# Side-chain swaps in a minibinder against human EphA2

The target is human ephrin type-A receptor 2 (EphA2), represented by this segment: GSSGSSGEGVPFRTVSEWLESIKMQQYTEHFMAAGYTAIEKVVQMTNDDVKRIGVRLPGHQKRIAYSLLGLKDQVNTVGIPISGPSSG

The starting design is a 93-residue minibinder: GPSEAERFAQYMAELAAIADEPNLLIIVFEVLKRRRGEYSAEDVKEVLRQLSYNAENLRMRALREGDKRAAERAQELKEEVARLYLKVEAEEQ

Co-folded model of the target and the binder:
């Protein structure tokens, strides 16, 4: 086929879309300025990274951190081994 | 450097440590329960230790504030965390 599957891997196309979903769009520029310009970069962030880019309010840090857990969970879902059945 | 699985487990431990209400600890616990087969027993136990420690802190705070419902929720989480911890230890043998 000319292209692979679409629409099944990531819930958000942009960092802006993700931040809007948790009402933290005020931080879009902070993420972009620090180089977190795509969801695949954002899923690599730690809590220290969030603080470093300028998210200073604990409630905002928390909201972003728990949303990041969801993104990381989605990206890192693969890898659970499937045992071969001895009886079919 | 640590694997992606190790980094994710460390992230869960960090979230468990910073939670300021029981519902946030429950979110971490549910992700851990579903995915624990992906992590070493030591990494799983570290997340469980952080969940247990912070659940006890939240329980004590709730009791001091007279919030019996929050204290009960924190206690229930501690008990579930302890059960999973024992299960993980049994699986190591």
């Amino acid at each position: 086929g000319s292209s692979g599957s679409s629409g099944e891997g990531v819930p958000f196309r942009t960092v802006s879309e993700w931040l809007e979903s948790i009402k933290m769009q005020q931080y879009t520029e902070h993420f972009m300025a620090a180089g977190y310009t795509a969801i695949e970069k954002v899923v690599q962030m730690t809590n220290d990274d969030v603080k470093r880019i300028g998210v200073r309010l604990p409630g905002h840090q928390k909201r972003i951190a728990y949303s990041l857990l969801g993104l990381k969970d989605q990206v890192n879902t693969v890898g659970i081994p499937i045992s071969g059945p001895s009886s079919g | 450097g640590p694997s992606e699985a190790e980094r994710f487990a460390q992230y869960m431990a960090e979230l468990a440590a910073i939670a300021d209400e029981p519902n946030l600890l429950i979110i971490v616990f549910e992700v851990l329960k579903r995915r624990r087969g992906e992590y070493s027993a030591e990494d799983v136990k570290e997340v469980l230790r952080q969940l247990s420690y912070n659940a006890e802190n939240l329980r004590m705070r709730a009791l001091r504030e007279g919030d019996k419902r929050a204290a009960e929720r924190a206690q229930e989480l501690k008990e579930e965390v302890a059960r999973l911890y024992l299960k993980v230890e049994a699986e190591e043998q």

The site is mostly helical. Target Ala65, Tyr66, Leu68 and Leu69 offer a largely nonpolar surface, bordered by Asn47, Lys62, Lys72, Asp73 and Asn76, with Met45 and Thr77 in nearby loops. The binder meets it with helix 1, helix 2 and the loop between them.

All structures and binding changes here are computed, not measured, and reflect how a model rates each variant's interface. Every swap is in the binder, and each variant is made from and compared with the incumbent, the best design so far.

## Variant 1: E4P, R7E, F8Y

With E4P, R7E and F8Y in helix 1, predicted affinity falls sharply. Binder Phe8 normally rests against target Leu69, Lys72 and Asp73, while Arg7 grazes target Gln44 and Glu4 has no steady partner. The variant yields no reliable bound structure. Proline may disturb the helix, or tyrosine's hydroxyl may fit poorly, but the effects cannot be separated.

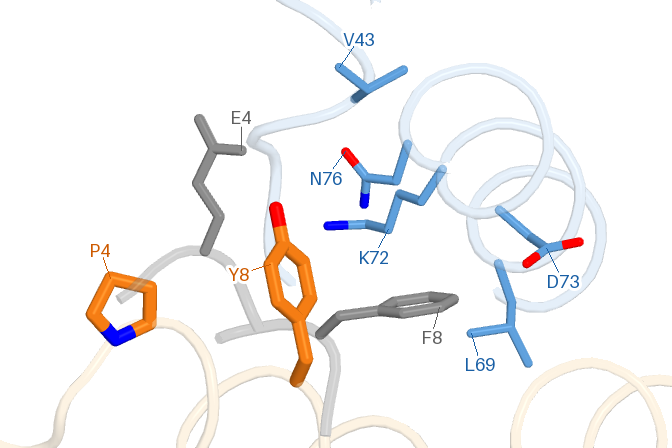
F8Y and E4P near target Leu69, Lys72, Asp73 and Asn76, with old side chains gray, new ones orange and target residues blue. Throughout, dashed lines are the polar contacts of just the one model drawn; the discussion ignores those that don't recur across predictions.

## Variant 2: I27V

I27V, in helix 2, leaves predicted binding essentially unchanged. Binder Ile27 only brushes target Tyr66 and Leu69, and the shorter valine still brushes Leu69. The missing methyl group apparently contributes little. The starting design remains the incumbent.

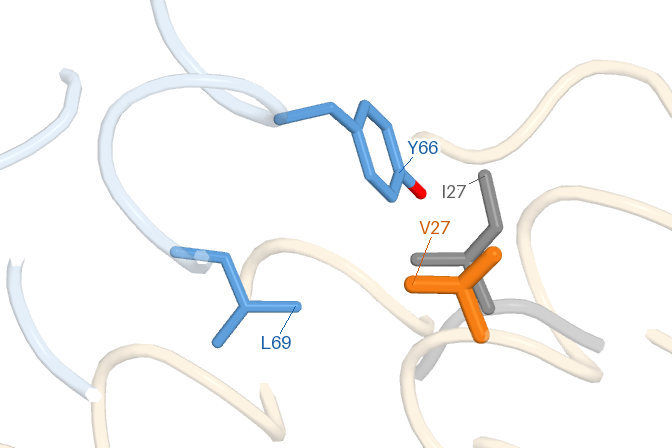
I27V beside target Tyr66 and Leu69.

## Variant 3: V28A

After V28A, also in helix 2, predicted binding is much weaker. Binder Val28 lies against target Tyr66, and with alanine the model cannot place the binder with confidence. Valine's branched side chain probably fills space against the ring or helps hold the binder's helices together.

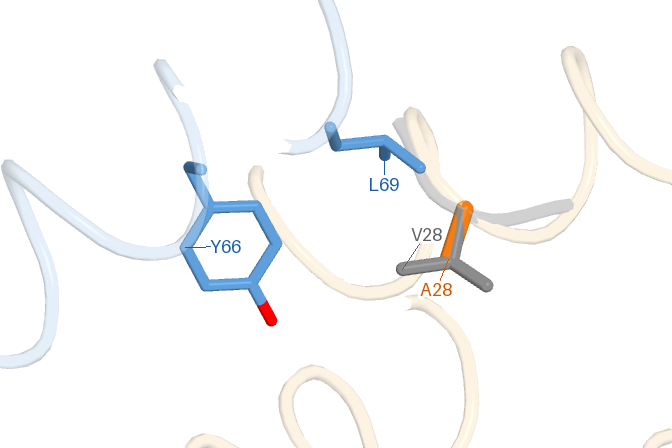
V28A overlaid on the incumbent's pose, with target Tyr66 and Leu69.

## Variant 4: E4K, L15M, E38N

Combining E4K, L15M and E38N decreases predicted affinity. Binder Leu15, in helix 1, covers target Ala65, Tyr66 and Leu69, and its backbone hydrogen-bonds to Tyr66. Methionine keeps all of this except the Leu69 contact. Positions 4 and 38 have no steady partner before or after.

Elsewhere, binder Ala19 and Ile27 gain contacts with target Tyr66, but binder Tyr11 loses touch with target Thr46 and Asn47, including the hydrogen bond to Asn47. This trade may explain the decline, though no single swap can be blamed.

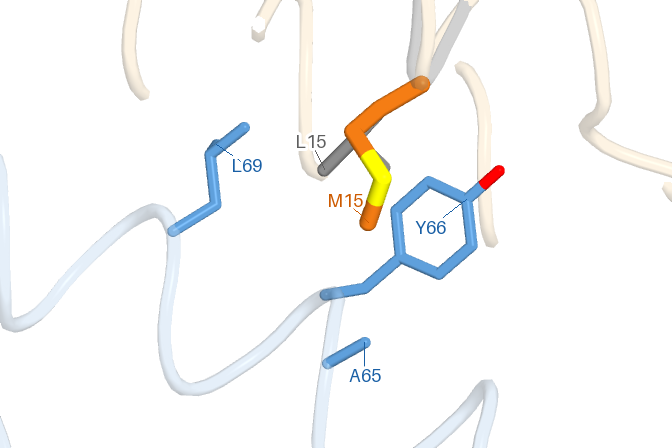
L15M near target Ala65, Tyr66 and Leu69, with the old binder laid onto the new pose.

## Variant 5: M12Q

The helix 1 swap M12Q is expected to make a far weaker binder. Met12 only skims target Leu69, yet glutamine leaves the binding mode uncertain. So light a contact does not explain the loss; methionine may support the binder's own hydrophobic packing.

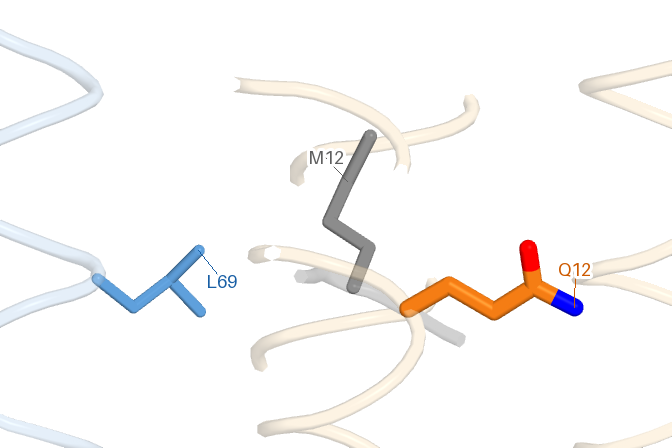
M12Q overlaid on the incumbent's pose, beside target Leu69.

## Variant 6: R34H

With R34H in helix 2, predicted affinity drops steeply. Binder Arg34 forms a salt bridge with target Asp73, whereas the histidine variant has no dependable pose. Histidine is shorter and mostly uncharged at neutral pH, so it probably cannot replace that pairing.

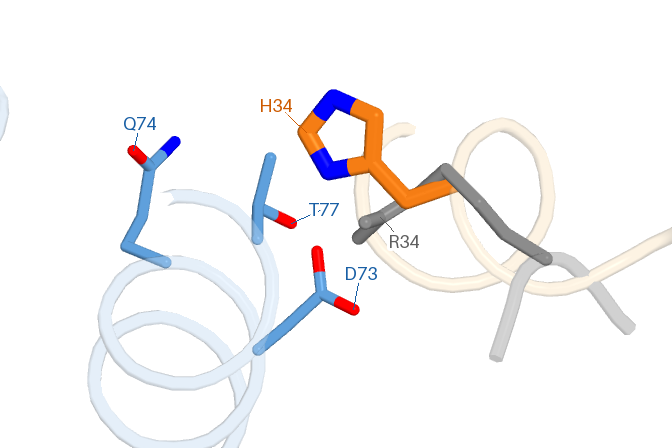
R34H near target Asp73, Gln74 and Thr77.

## Variant 7: F8L, E21D, V28S

F8L, E21D and V28S together greatly reduce predicted binding, and no convincing complex emerges. The swaps remove the binder's ring over target Leu69 and its valine against target Tyr66; loop residue Glu21 has no steady target contact. Given V28A, a small residue at position 28 might suffice to explain the result.

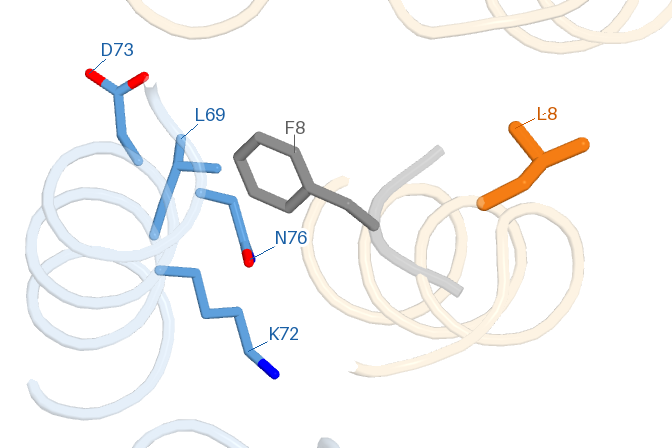
F8L overlaid on the incumbent's pose, with target Leu69, Lys72, Asp73 and Asn76.

## Variant 8: Y11R

Y11R, in helix 1, makes predicted binding far weaker. Binder Tyr11 nestles among target Thr46, Asn47, Ala65, Leu68, Leu69 and Lys72, hydrogen-bonding to Asn47 and the backbone of Ala65. With arginine, the docking becomes unreliable. Tyrosine likely suits this partly nonpolar hollow by pairing a flat ring with a polar tip, while arginine brings a positive charge near target Lys72.

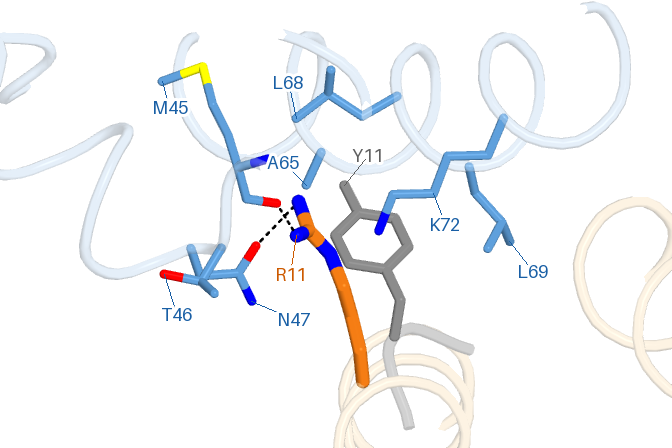
Y11R among target Asn47, Ala65, Leu68, Leu69 and Lys72.

## Variant 9: E14A, L15I, V31M

When E14A, L15I and V31M are combined, predicted affinity decreases greatly. In the incumbent, Glu14 hydrogen-bonds to target Asn47, while Leu15 and helix 2's Val31 both touch target Leu69. The variant settles into no trustworthy pose. Alanine cannot make the side-chain hydrogen bond, and the other swaps reshape the nonpolar face; any of them could contribute.

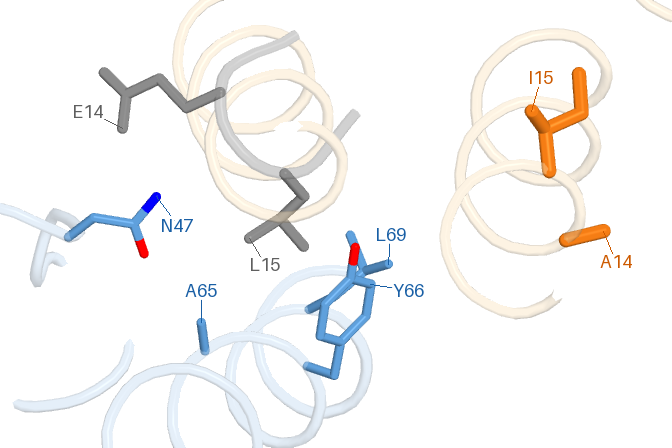
L15I and E14A overlaid on the incumbent's pose, with target Asn47, Ala65, Tyr66 and Leu69.

## Variant 10: R35M

R35M, in helix 2, reduces predicted binding. Binder Arg35 makes a salt bridge with target Asp73, hydrogen-bonds to that residue's backbone and to Thr77, and leans on Asn76. Methionine lies against Asp73 and Asn76 but makes none of the polar bonds, and binder Phe8 loses its Asp73 contact. A long chain seems to fit here, but less well without the charged tip.

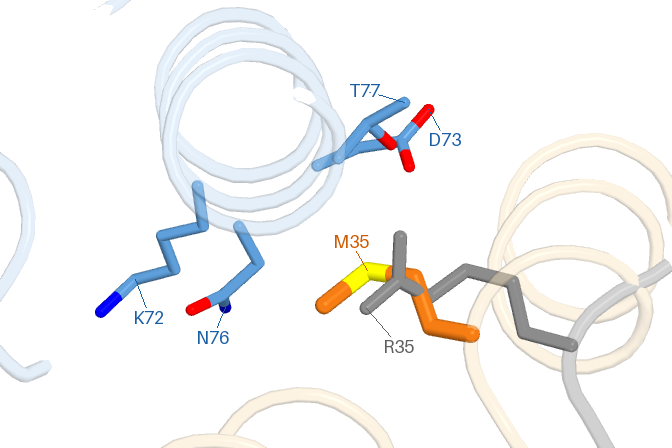
R35M near target Lys72, Asp73, Asn76 and Thr77.

## Variant 11: Y11M, V31E, E38R

The variant carrying Y11M, V31E and E38R is expected to be a much weaker binder, and its placement is unresolved. Methionine lacks Tyr11's ring and hydroxyl, while glutamate puts a charge where Val31 meets target Leu69. Either is a plausible cause. Binder Glu38 has no steady target contact to lose.

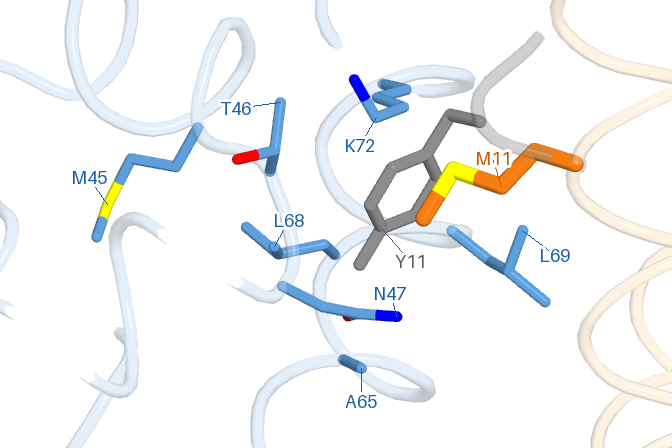
Y11M among target Asn47, Ala65, Leu68, Leu69 and Lys72.

## Variant 12: R7N, F8W, L24D

With R7N, F8W and L24D, predicted affinity falls a long way, leaving no credible bound arrangement. Binder Leu24, in helix 2, normally sits against target Lys62 and Tyr66, and aspartate removes that nonpolar cover. Tryptophan may also crowd Phe8's place by target Leu69. Binder Arg7 has only a faint contact to give up.

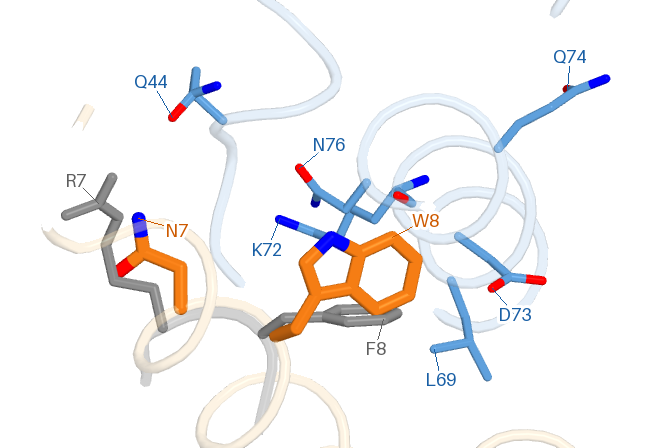
F8W and R7N overlaid on the incumbent's pose, with target Gln44, Leu69, Lys72 and Asp73.

## Variant 13: R35W

For R35W, predicted binding is much weaker. Unlike methionine at this position, tryptophan leaves the model unsure where the binder sits. Both give up the salt bridge to target Asp73, but the rigid, bulky ring is presumably also harder to accommodate.

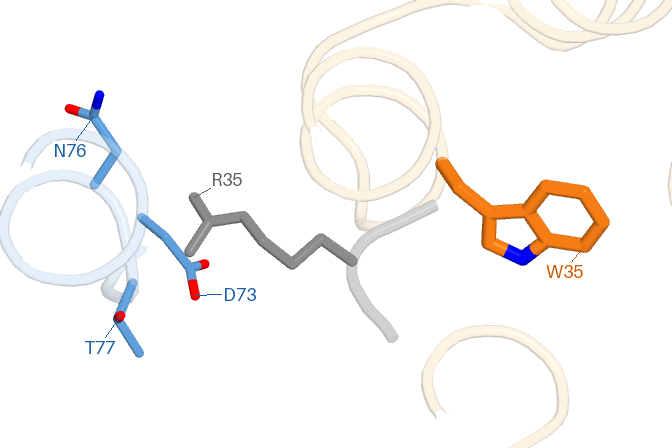
R35W overlaid on the incumbent's pose, with target Asp73, Asn76 and Thr77.

## Variant 14: I27K

With I27K, predicted affinity rises, and this variant becomes the incumbent. Lysine, like the earlier valine, only brushes target Leu69, and binder Tyr11 loses some packing against target Asn47 and Ala65. These contacts do not explain the gain. Position 27 lies at the rim of the interface, where a flexible, water-compatible side chain may simply sit better.

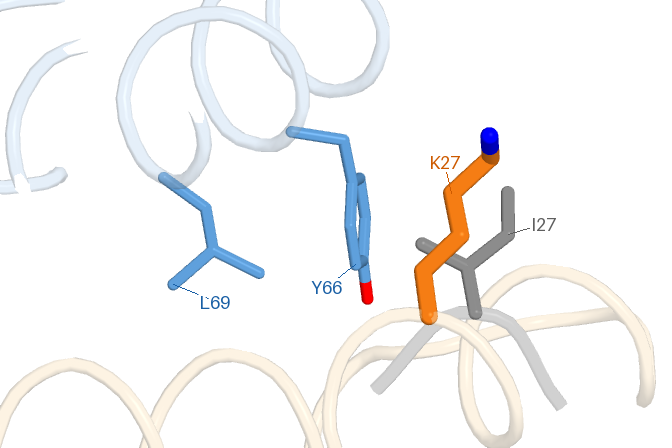
I27K beside target Tyr66 and Leu69.

## Variant 15: E4L, L15F, D20Q

Adding E4L, L15F and D20Q to the new incumbent sharply decreases predicted affinity. In that incumbent, Glu4 hydrogen-bonds to target Asn76, and loop residue Asp20 forms a salt bridge with target Lys62. The swaps remove both acids and put a larger ring in Leu15's place by target Tyr66. No reliable complex is modelled, so their shares are unknown.

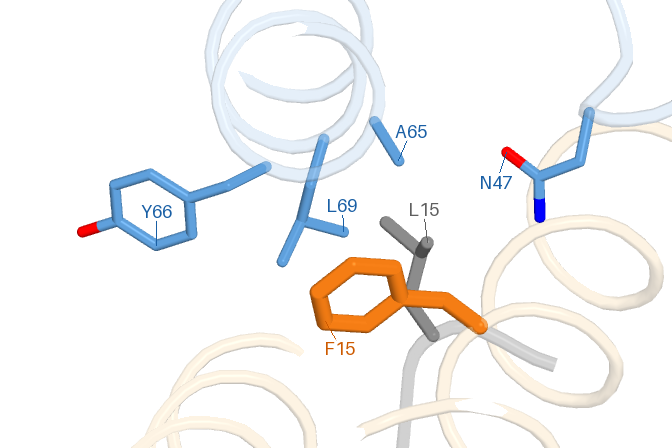
L15F near target Asn47, Ala65, Tyr66 and Leu69.

## Variant 16: A19V, L24I, E38V

A19V, L24I and E38V together make predicted binding far weaker. Binder Ile24 keeps leucine's contact with target Tyr66, Val19 loses alanine's light touch on it, and position 38 still has no steady partner.

Binder Tyr11 regains packing on target Asn47 and Ala65, and Lys27 meets Tyr66. However, binder Leu15 loses its packing and backbone hydrogen bond with target Tyr66, and Glu14 its bond to target Asn47. The losses suggest that helix 1 has shifted unfavorably.

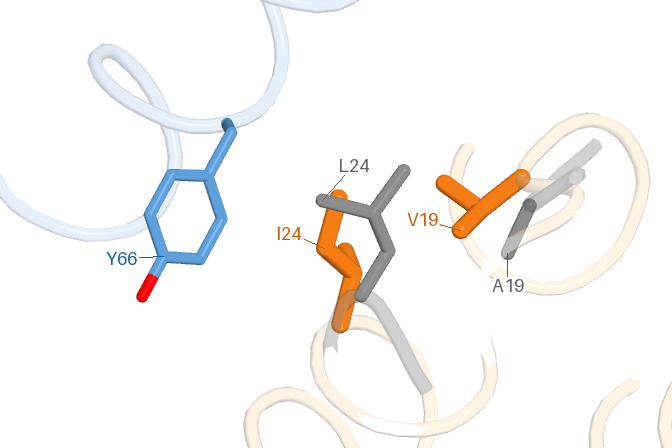
L24I and A19V beside target Tyr66.

## Variant 17: F8K, L15E, R35H

With F8K, L15E and R35H, predicted binding is greatly reduced, and the pose is in doubt. Charges replace both nonpolar residues that lie against target Leu69 at positions 8 and 15, and histidine replaces an arginine paired with target Asp73. Burying charges is generally costly, though these swaps are not tested separately.

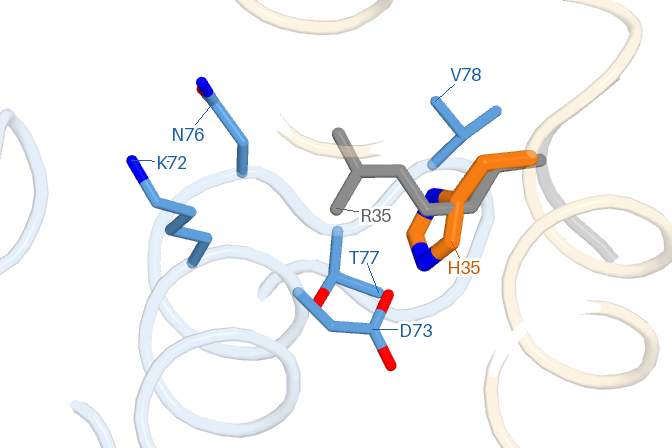
R35H overlaid on the incumbent's pose, with target Lys72, Asp73, Asn76 and Thr77.

## Variant 18: Y39L, V44T, L86K

Y39L in a loop, V44T in helix 3 and L86K in helix 4 together increase predicted affinity, and all three are carried forward. None of these positions has a steady target contact before or after, although binder Tyr11 recovers its packing on target Asn47. The effect is probably indirect, perhaps through the binder's fold, and cannot be credited to any one swap.

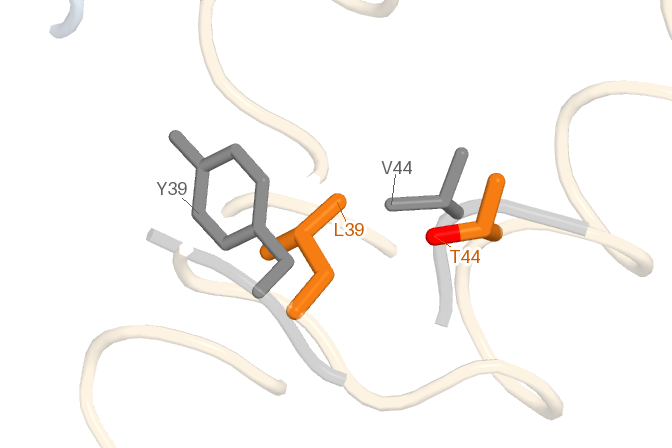
Y39L and V44T, with no target residue close enough to be drawn.

## What the target asks of a binder

Variant 18 is the best design overall. It carries I27K, Y39L, V44T and L86K, has a confidently modelled interface, and is expected to be a far stronger binder than the starting design.

Its sequence is: GPSEAERFAQYMAELAAIADEPNLLIKVFEVLKRRRGELSAEDTKEVLRQLSYNAENLRMRALREGDKRAAERAQELKEEVARLYKKVEAEEQ

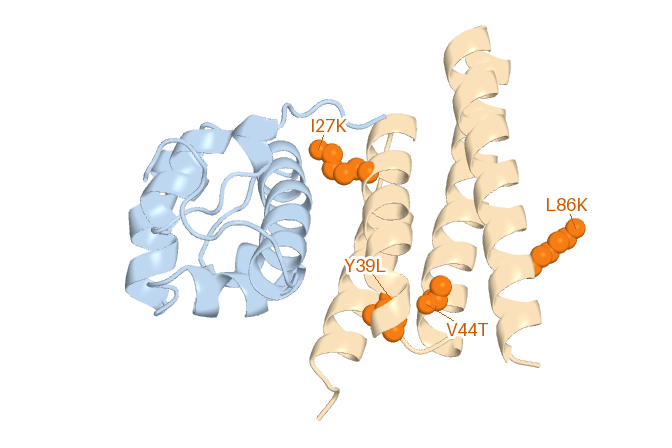
The final complex, with the target pale blue, the binder pale orange and side chains that differ from the start as orange spheres.

The predictions favor a nonpolar center over target Ala65, Tyr66 and Leu69, supplied by binder Phe8, Leu15, Leu24 and Val31, although swaps at these positions are only tested in combination. Binder Tyr11 adds a ring with a hydrogen-bonding tip between target Asn47 and Ala65. Binder Met12 and Val28 are worth keeping too, though neither is a prominent contact in the final complex.

Around that center, the predictions favor complementary polar groups. Binder Arg34 and Arg35 provide long, positive side chains for target Asp73, and single swaps support both. Binder Asp20 pairs with target Lys62, and binder Glu14 hydrogen-bonds to target Asn47.

The predictions argue against shrinking Val28, replacing Tyr11 or either arginine, and, less directly, placing charges in the nonpolar center. The predicted gains come from lysine at rim position 27 and from swaps away from the site, with the main contact residues left in place.